How does a protein grip a surface that is both greasy and acidic? This site on HI_1333, an RNA-binding protein from Haemophilus influenzae, mixes leucines and isoleucine with carboxylates and a glycine-rich loop. Our binder is a nanobody, numbered sequentially along its chain. All structures and binding changes here are computational predictions, not observations.

Target sequence: MTTLSTKQKQFLKGLAHHLNPVVMLGGNGLTEGVLAEIENALNHHELIKVKVAGADRETKQLIINAIVRETKAAQVQTIGHILVLYRPSEEAKIQLPRK

Starting nanobody: EVQLVESGGGLVQPGGSLRLSCAASGRTSSIWQMAWFRQAPGQEREFVAGIIWSGGRTLYADSVRGRFTNSRDNSKNTLYLQMNSLRAEDTAVYYCAAARALSLNLLPNPETYSYWGQGTLVTVSS

Folding the sequences together gives this model.
């Protein structure tokens, strides 16, 4: 599980502001294929947006919880249907501020 | 890849209780929903109870609501079905099923499930 301080979360929120979602979920919910897309996006970009649409509020929260648990990424922010995730890669492309 | 093994079936009198178990093994990391289905002779396979593994949200067929309880043990990757107040019409082979999907709308849909156990027989008879 990736753990972030408040300062680090605010830094990542700023970086994420201009990003577009790279993975979108619809009525079929979370699938193994969708999870693989999220994993690849995290490995490549470290900081991504995922759009979670097509589900009621309770189911959306279950899907978000499953994504966070399976990827071990940090949940930086959730606004409406947009989930912002961060996970450092081996190349550490994003440099976080000190805690 | 995923093996499901049901147990706990048997003969029980009307009004009695039985607890079914379904142990999952193999590549279980993305099994996000599981369900119980049942099939009586000459009948189509019917949804009984389903569970979203993360968070434990359950859904029940109307015919069993209030009598059957789904539950899980994450440490053992095991799904349970507690069946109380059993009736003759509950007689069936009970199947455990698992899917690499998380969708409440598709929880009762047997086509969602890629992995199935071989079944355990429940007979409710005096």

Each round mutates the incumbent, the best design so far. Mutated positions always belong to the binder.

Problem: Binder A101, in CDR3, only grazes target L30 and T31. What does A to V at position 101 do?

Solution: Predicted binding is stronger, and this becomes the incumbent. V101 also brushes target N28, and binder L104 settles against target T59, though binder R100 loses its backbone hydrogen bond to target E32. Valine may subtly reposition the loop.

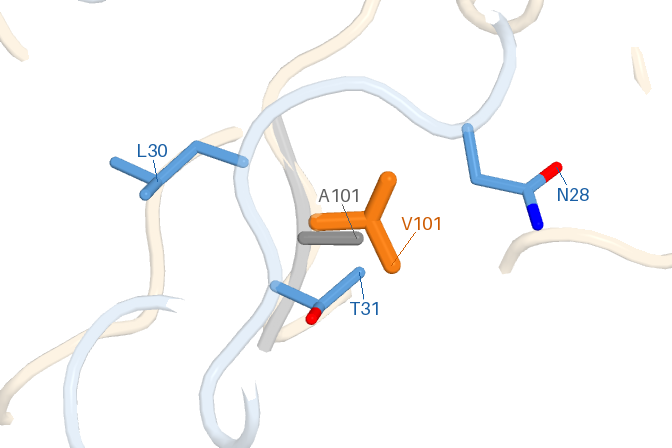
A to V at position 101 by target N28, L30 and T31, with the old side chain gray, the new orange and the target blue. In every panel, a dashed line is a polar contact in that particular model; the text goes by what most predictions agree on, which may be fewer bonds.

Problem: Binder R57, in CDR2, lies against target L62 and forms a salt bridge with E58. What about S to replace it, that is, R to S at position 57?

Solution: The predicted loss is large, and the model cannot place the binder reliably. Serine probably lacks the reach and charge to engage the glutamate.

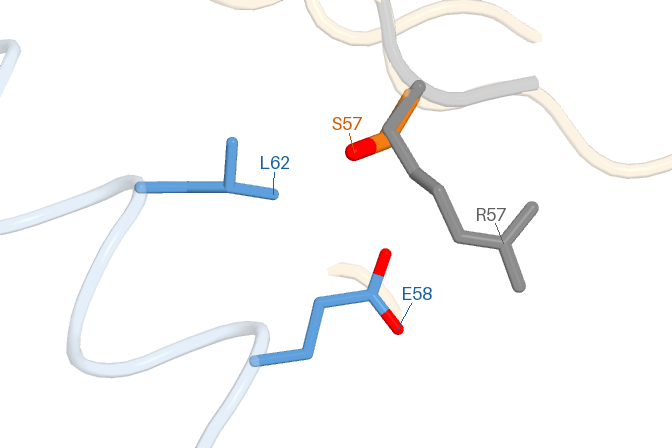
R to S at position 57, laid onto the earlier pose, by target E58 and L62.

Problem: R57 is back. Binder L102, in CDR3, touches target L62 and I63 and hydrogen-bonds to L30, backbone to backbone. What follows from R to K at position 57 with L to I at position 102?

Solution: The pair is expected to enhance affinity, and both are kept. K57 forms salt bridges with target D56 and E58. I102 retains the backbone bond and nestles against target L30 and I63. Binder R100 gains a salt bridge to target E70 and binder S103 meets target N28, while binder L104 loosens from target T59. This round cannot apportion the credit.

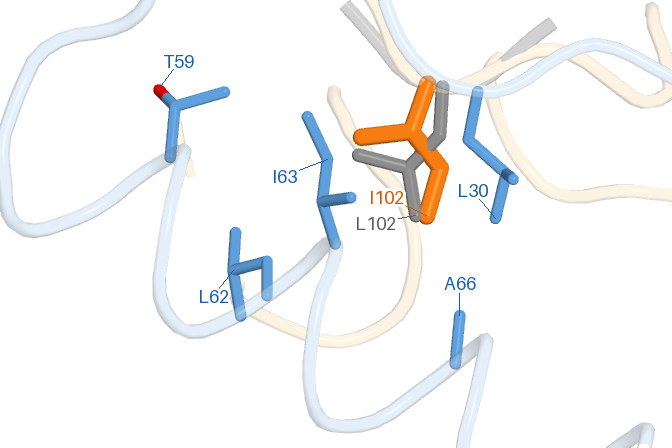
L to I at position 102 by target L30, T59, L62, I63 and A66.

Problem: K57 now pairs with target D56 and E58, and I102 contacts target L30 and I63. What of K to D at position 57 with I to L at position 102?

Solution: Predicted affinity is far lower, with no dependable binding geometry. Aspartate facing acids is a plausible culprit, but two things change at once.

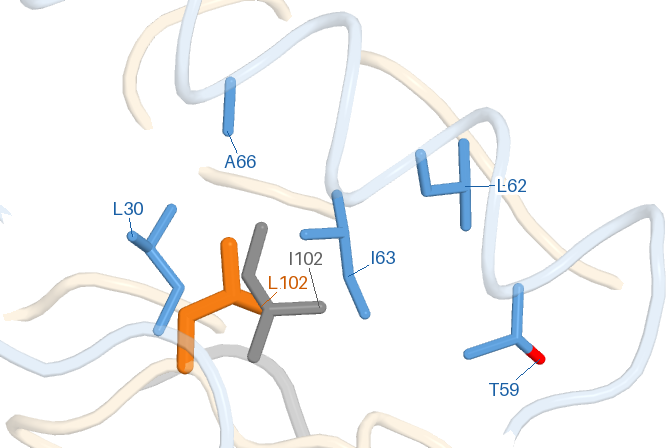
I to L at position 102 by target L30, T59, L62, I63 and A66.

Problem: And I to L at position 102 alone, replacing the side chain against target L30 and I63?

Solution: Predicted binding is weaker, so isoleucine stays. Leucine keeps the backbone bond but trades side-chain contact with target L30 for L62. Binder W32 gains contacts with target T31 and E70, while binder R100 loses its E70 salt bridge. Isoleucine's branching near the backbone seems to fit better.

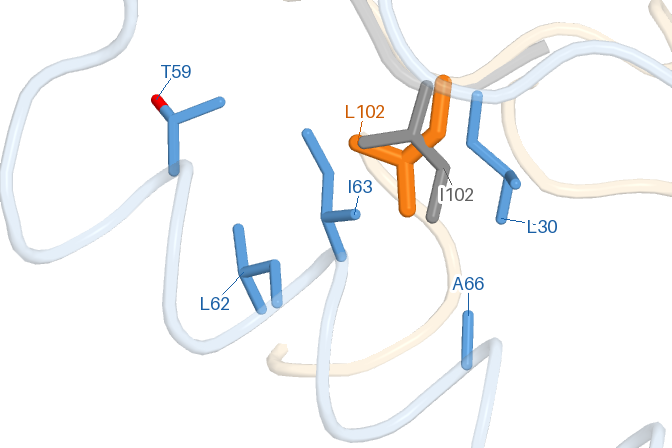
I to L at position 102 amid target L30, T59, L62, I63 and A66.

Problem: Binder S103, in CDR3, hydrogen-bonds to the backbone of target G27 and touches N28. How does S to Y at position 103 fare?

Solution: A large predicted loss follows, and the complex becomes uncertain. Tyrosine has a hydroxyl too, but its ring probably cannot fit so near the target loop.

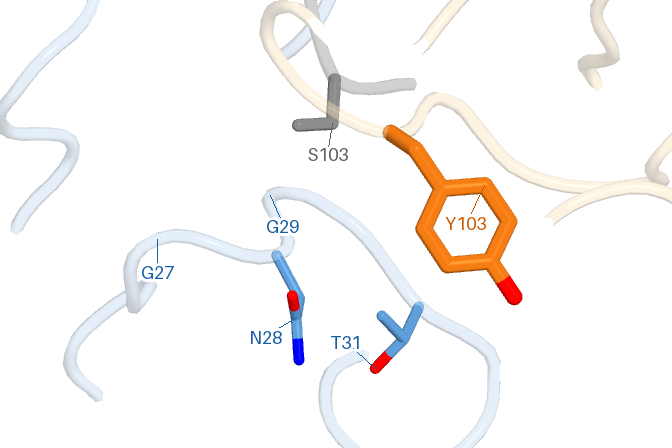
S to Y at position 103 by target G27, N28, G29 and T31.

Problem: Binder R100, in CDR3, forms salt bridges with target E32 and E70. What happens with R to V at position 100?

Solution: This is expected to reduce affinity sharply, and no trustworthy pose emerges. Short, neutral valine presumably leaves those glutamates without a partner.

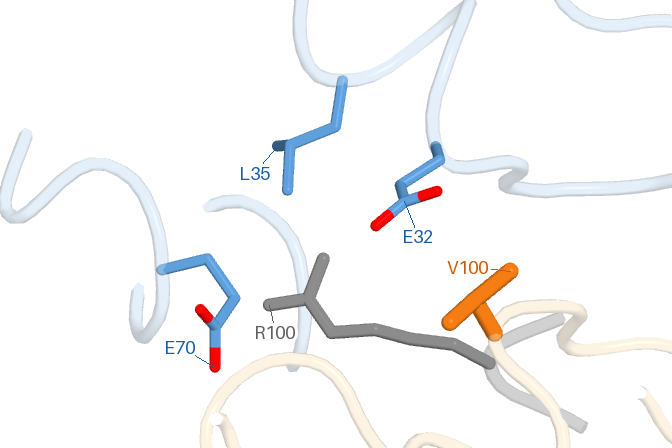
R to V at position 100 by target E32, L35 and E70.

Problem: K57 engages target D56 and E58, while binder N105, in CDR3, hydrogen-bonds to the target G27 backbone. What about K to Y at position 57 with N to E at position 105?

Solution: Predicted binding is much weaker, and the binder's placement is unresolved. Tyrosine removes a positive charge, and glutamate cannot donate a hydrogen bond as asparagine does. Either could be responsible.

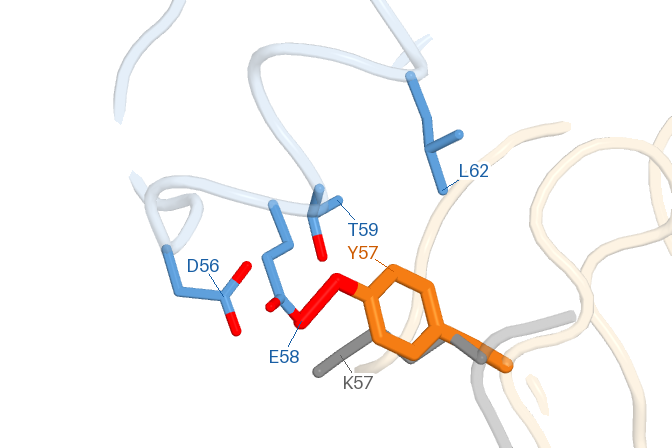
K to Y at position 57 by target D56, E58, T59 and L62.

Problem: What does K to D at position 57 do by itself, given lysine's salt bridges with target D56 and E58?

Solution: The predicted loss is large. D57 sits near target E58, so attraction likely turns into repulsion. This mutation alone could account for the fourth round's result.

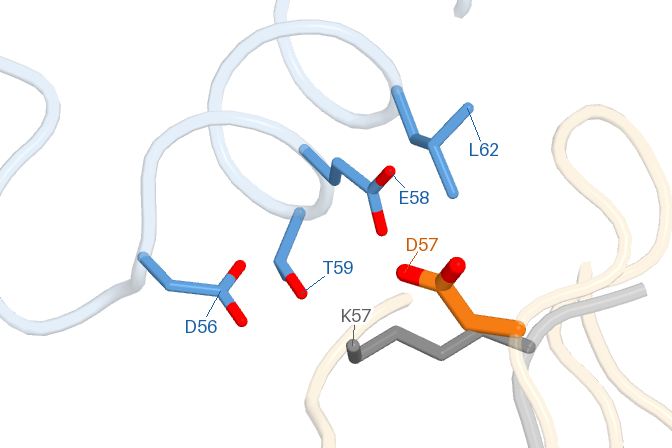
K to D at position 57 by target D56, E58, T59 and L62.

Problem: Binder I52, in CDR2, rests on target L62. What comes of I to W at position 52?

Solution: Predicted affinity is much lower, with no convincing docked arrangement. Both residues are hydrophobic, so the likely trouble is bulk against the target helix.

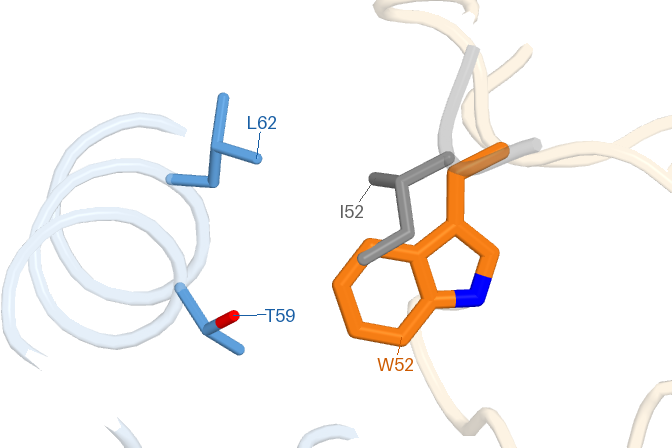
I to W at position 52 by target T59 and L62.

Problem: Binder L104, in CDR3, just skims target D56 and T59. How about L to R at position 104?

Solution: A predicted gain makes this the incumbent. Yet R104 only skims the same residues, and binder K57 loses its salt bridges. The contacts do not explain the gain, though extra positive charge near an acidic patch may help.

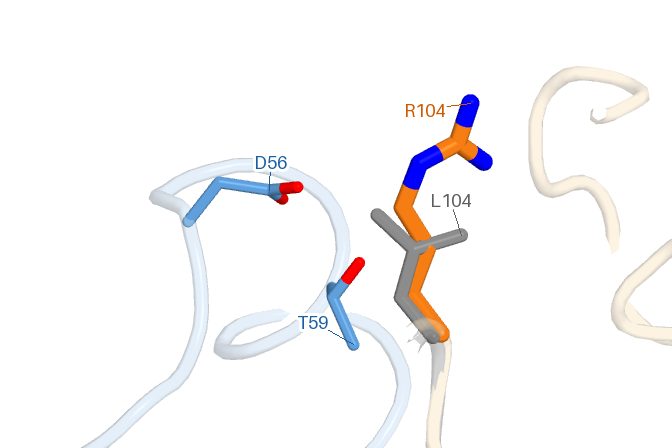
L to R at position 104 by target D56 and T59.

Problem: Binder L106, in CDR3, leans on target N28. What does L to F at position 106 do?

Solution: It is expected to reduce affinity. F106 still meets target N28, but binder S103 loses that contact and binder N105 loses its hydrogen bond to target G27. The ring may displace its neighbors.

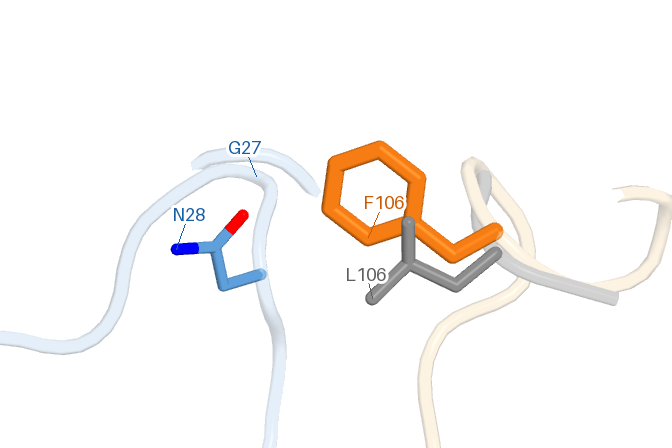
L to F at position 106 by target G27 and N28.

Problem: K57 now only brushes target E58, while I102 still contacts target L30 and I63. What of K to W at position 57 with I to M at position 102?

Solution: Predicted binding is far weaker. W57 finds no lasting partner, and M102 keeps the backbone bond but shifts toward target L62, as leucine does. Binder R104 gains a salt bridge to target D56, but binder I52 leaves target L62 and binder R100 leaves target E70. Neither mutation can be singled out.

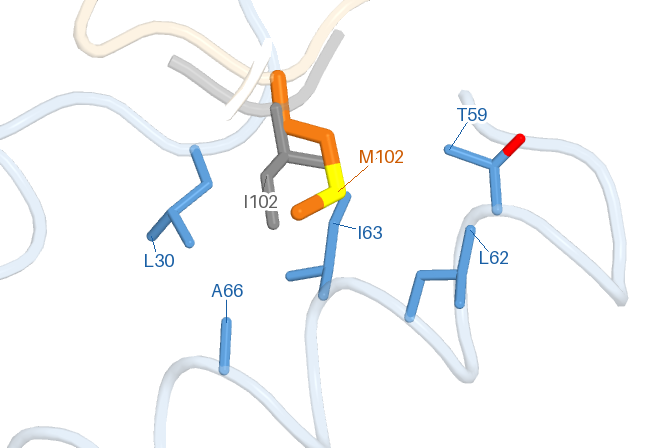
I to M at position 102 by target L30, T59, L62, I63 and A66.

Problem: With lysine making that light contact with target E58, what does K to Y at position 57 do alone?

Solution: Predicted affinity is lower. Y57 makes no consistent contact. Binder I52 loses target L62, and binder W32 swaps target L35 for A66. New contacts from binder I102 to target L62 and binder S103 to the target N28 backbone evidently do not compensate. Lysine's charge may matter even without a salt bridge.

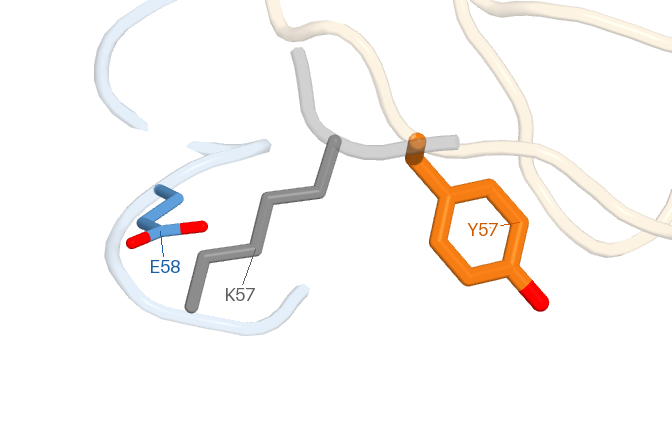
K to Y at position 57 by target E58.

Problem: Return to S103, against target G27 and N28. What about S to R at position 103?

Solution: The predicted loss is large, and the binding mode is left in doubt. As with tyrosine, the side chain is probably too big.

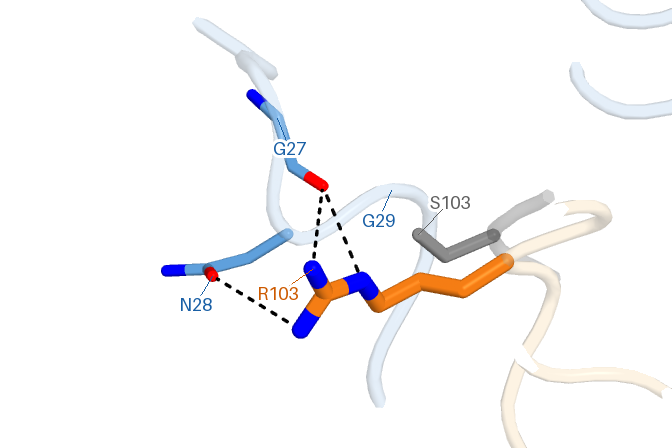
S to R at position 103 by target G27, N28 and G29.

Problem: K57 still lies at the edge of target E58. How does K to N at position 57 fare?

Solution: Predicted binding is weaker. N57 makes only glancing contact with target E58, T59 and L62. Polarity apparently cannot stand in for positive charge.

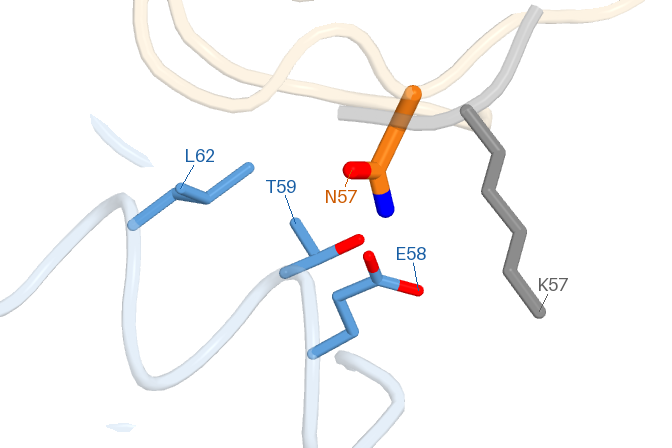
K to N at position 57 by target E58, T59 and L62.

Problem: I102 sits against target L30 and I63. What follows from I to R at position 102?

Solution: This is expected to reduce affinity greatly, and the model settles on no credible complex. Burying a charge among hydrocarbon side chains is probably too costly.

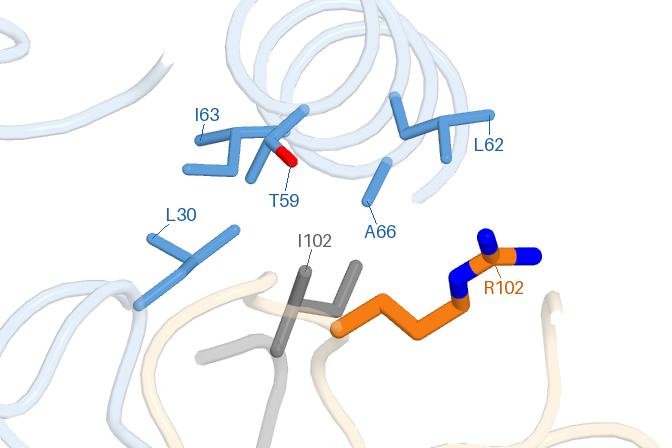
I to R at position 102 by target L30, T59, L62, I63 and A66.

Problem: L106 still rests against target N28. What about L to M at position 106?

Solution: Predicted affinity is far lower. M106 scarcely reaches target N28. Leucine's branched shape may fit better than either methionine or phenylalanine, but this small contact change hardly explains so large a drop.

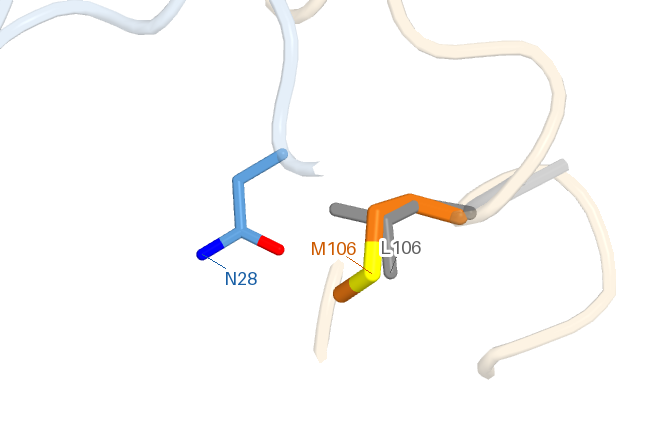
L to M at position 106 by target N28.

The best design carries R to K at position 57, A to V at position 101, L to I at position 102 and L to R at position 104. Its predicted binding is much stronger than the start's, with moderate confidence in the modelled interface.

Final nanobody: EVQLVESGGGLVQPGGSLRLSCAASGRTSSIWQMAWFRQAPGQEREFVAGIIWSGGKTLYADSVRGRFTNSRDNSKNTLYLQMNSLRAEDTAVYYCAAARVISRNLLPNPETYSYWGQGTLVTVSS

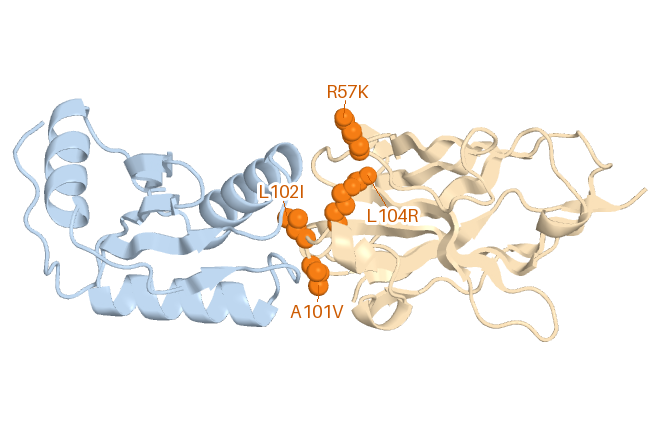
The final complex, target pale blue and binder pale orange, with changed side chains as orange spheres.

So what does this target want? The predictions favor a fitted hydrophobic center: binder I102 against target L30 and I63 with its backbone hydrogen bond, V101 beside target T31, and I52 on target L62. Binder W32, never mutated, covers target L30, L35 and E70.

Around that center, they favor positive charge: binder R100 for target E32 and E70, and K57 and R104 near target D56 and E58, even without steady salt bridges. Along target G27 and N28, they favor small polar S103 and N105, with leucine at position 106. They disfavor bulk at binder positions 52 and 103, a charge at 102, reshaping 106, and removing the positive charge at 57 or 100.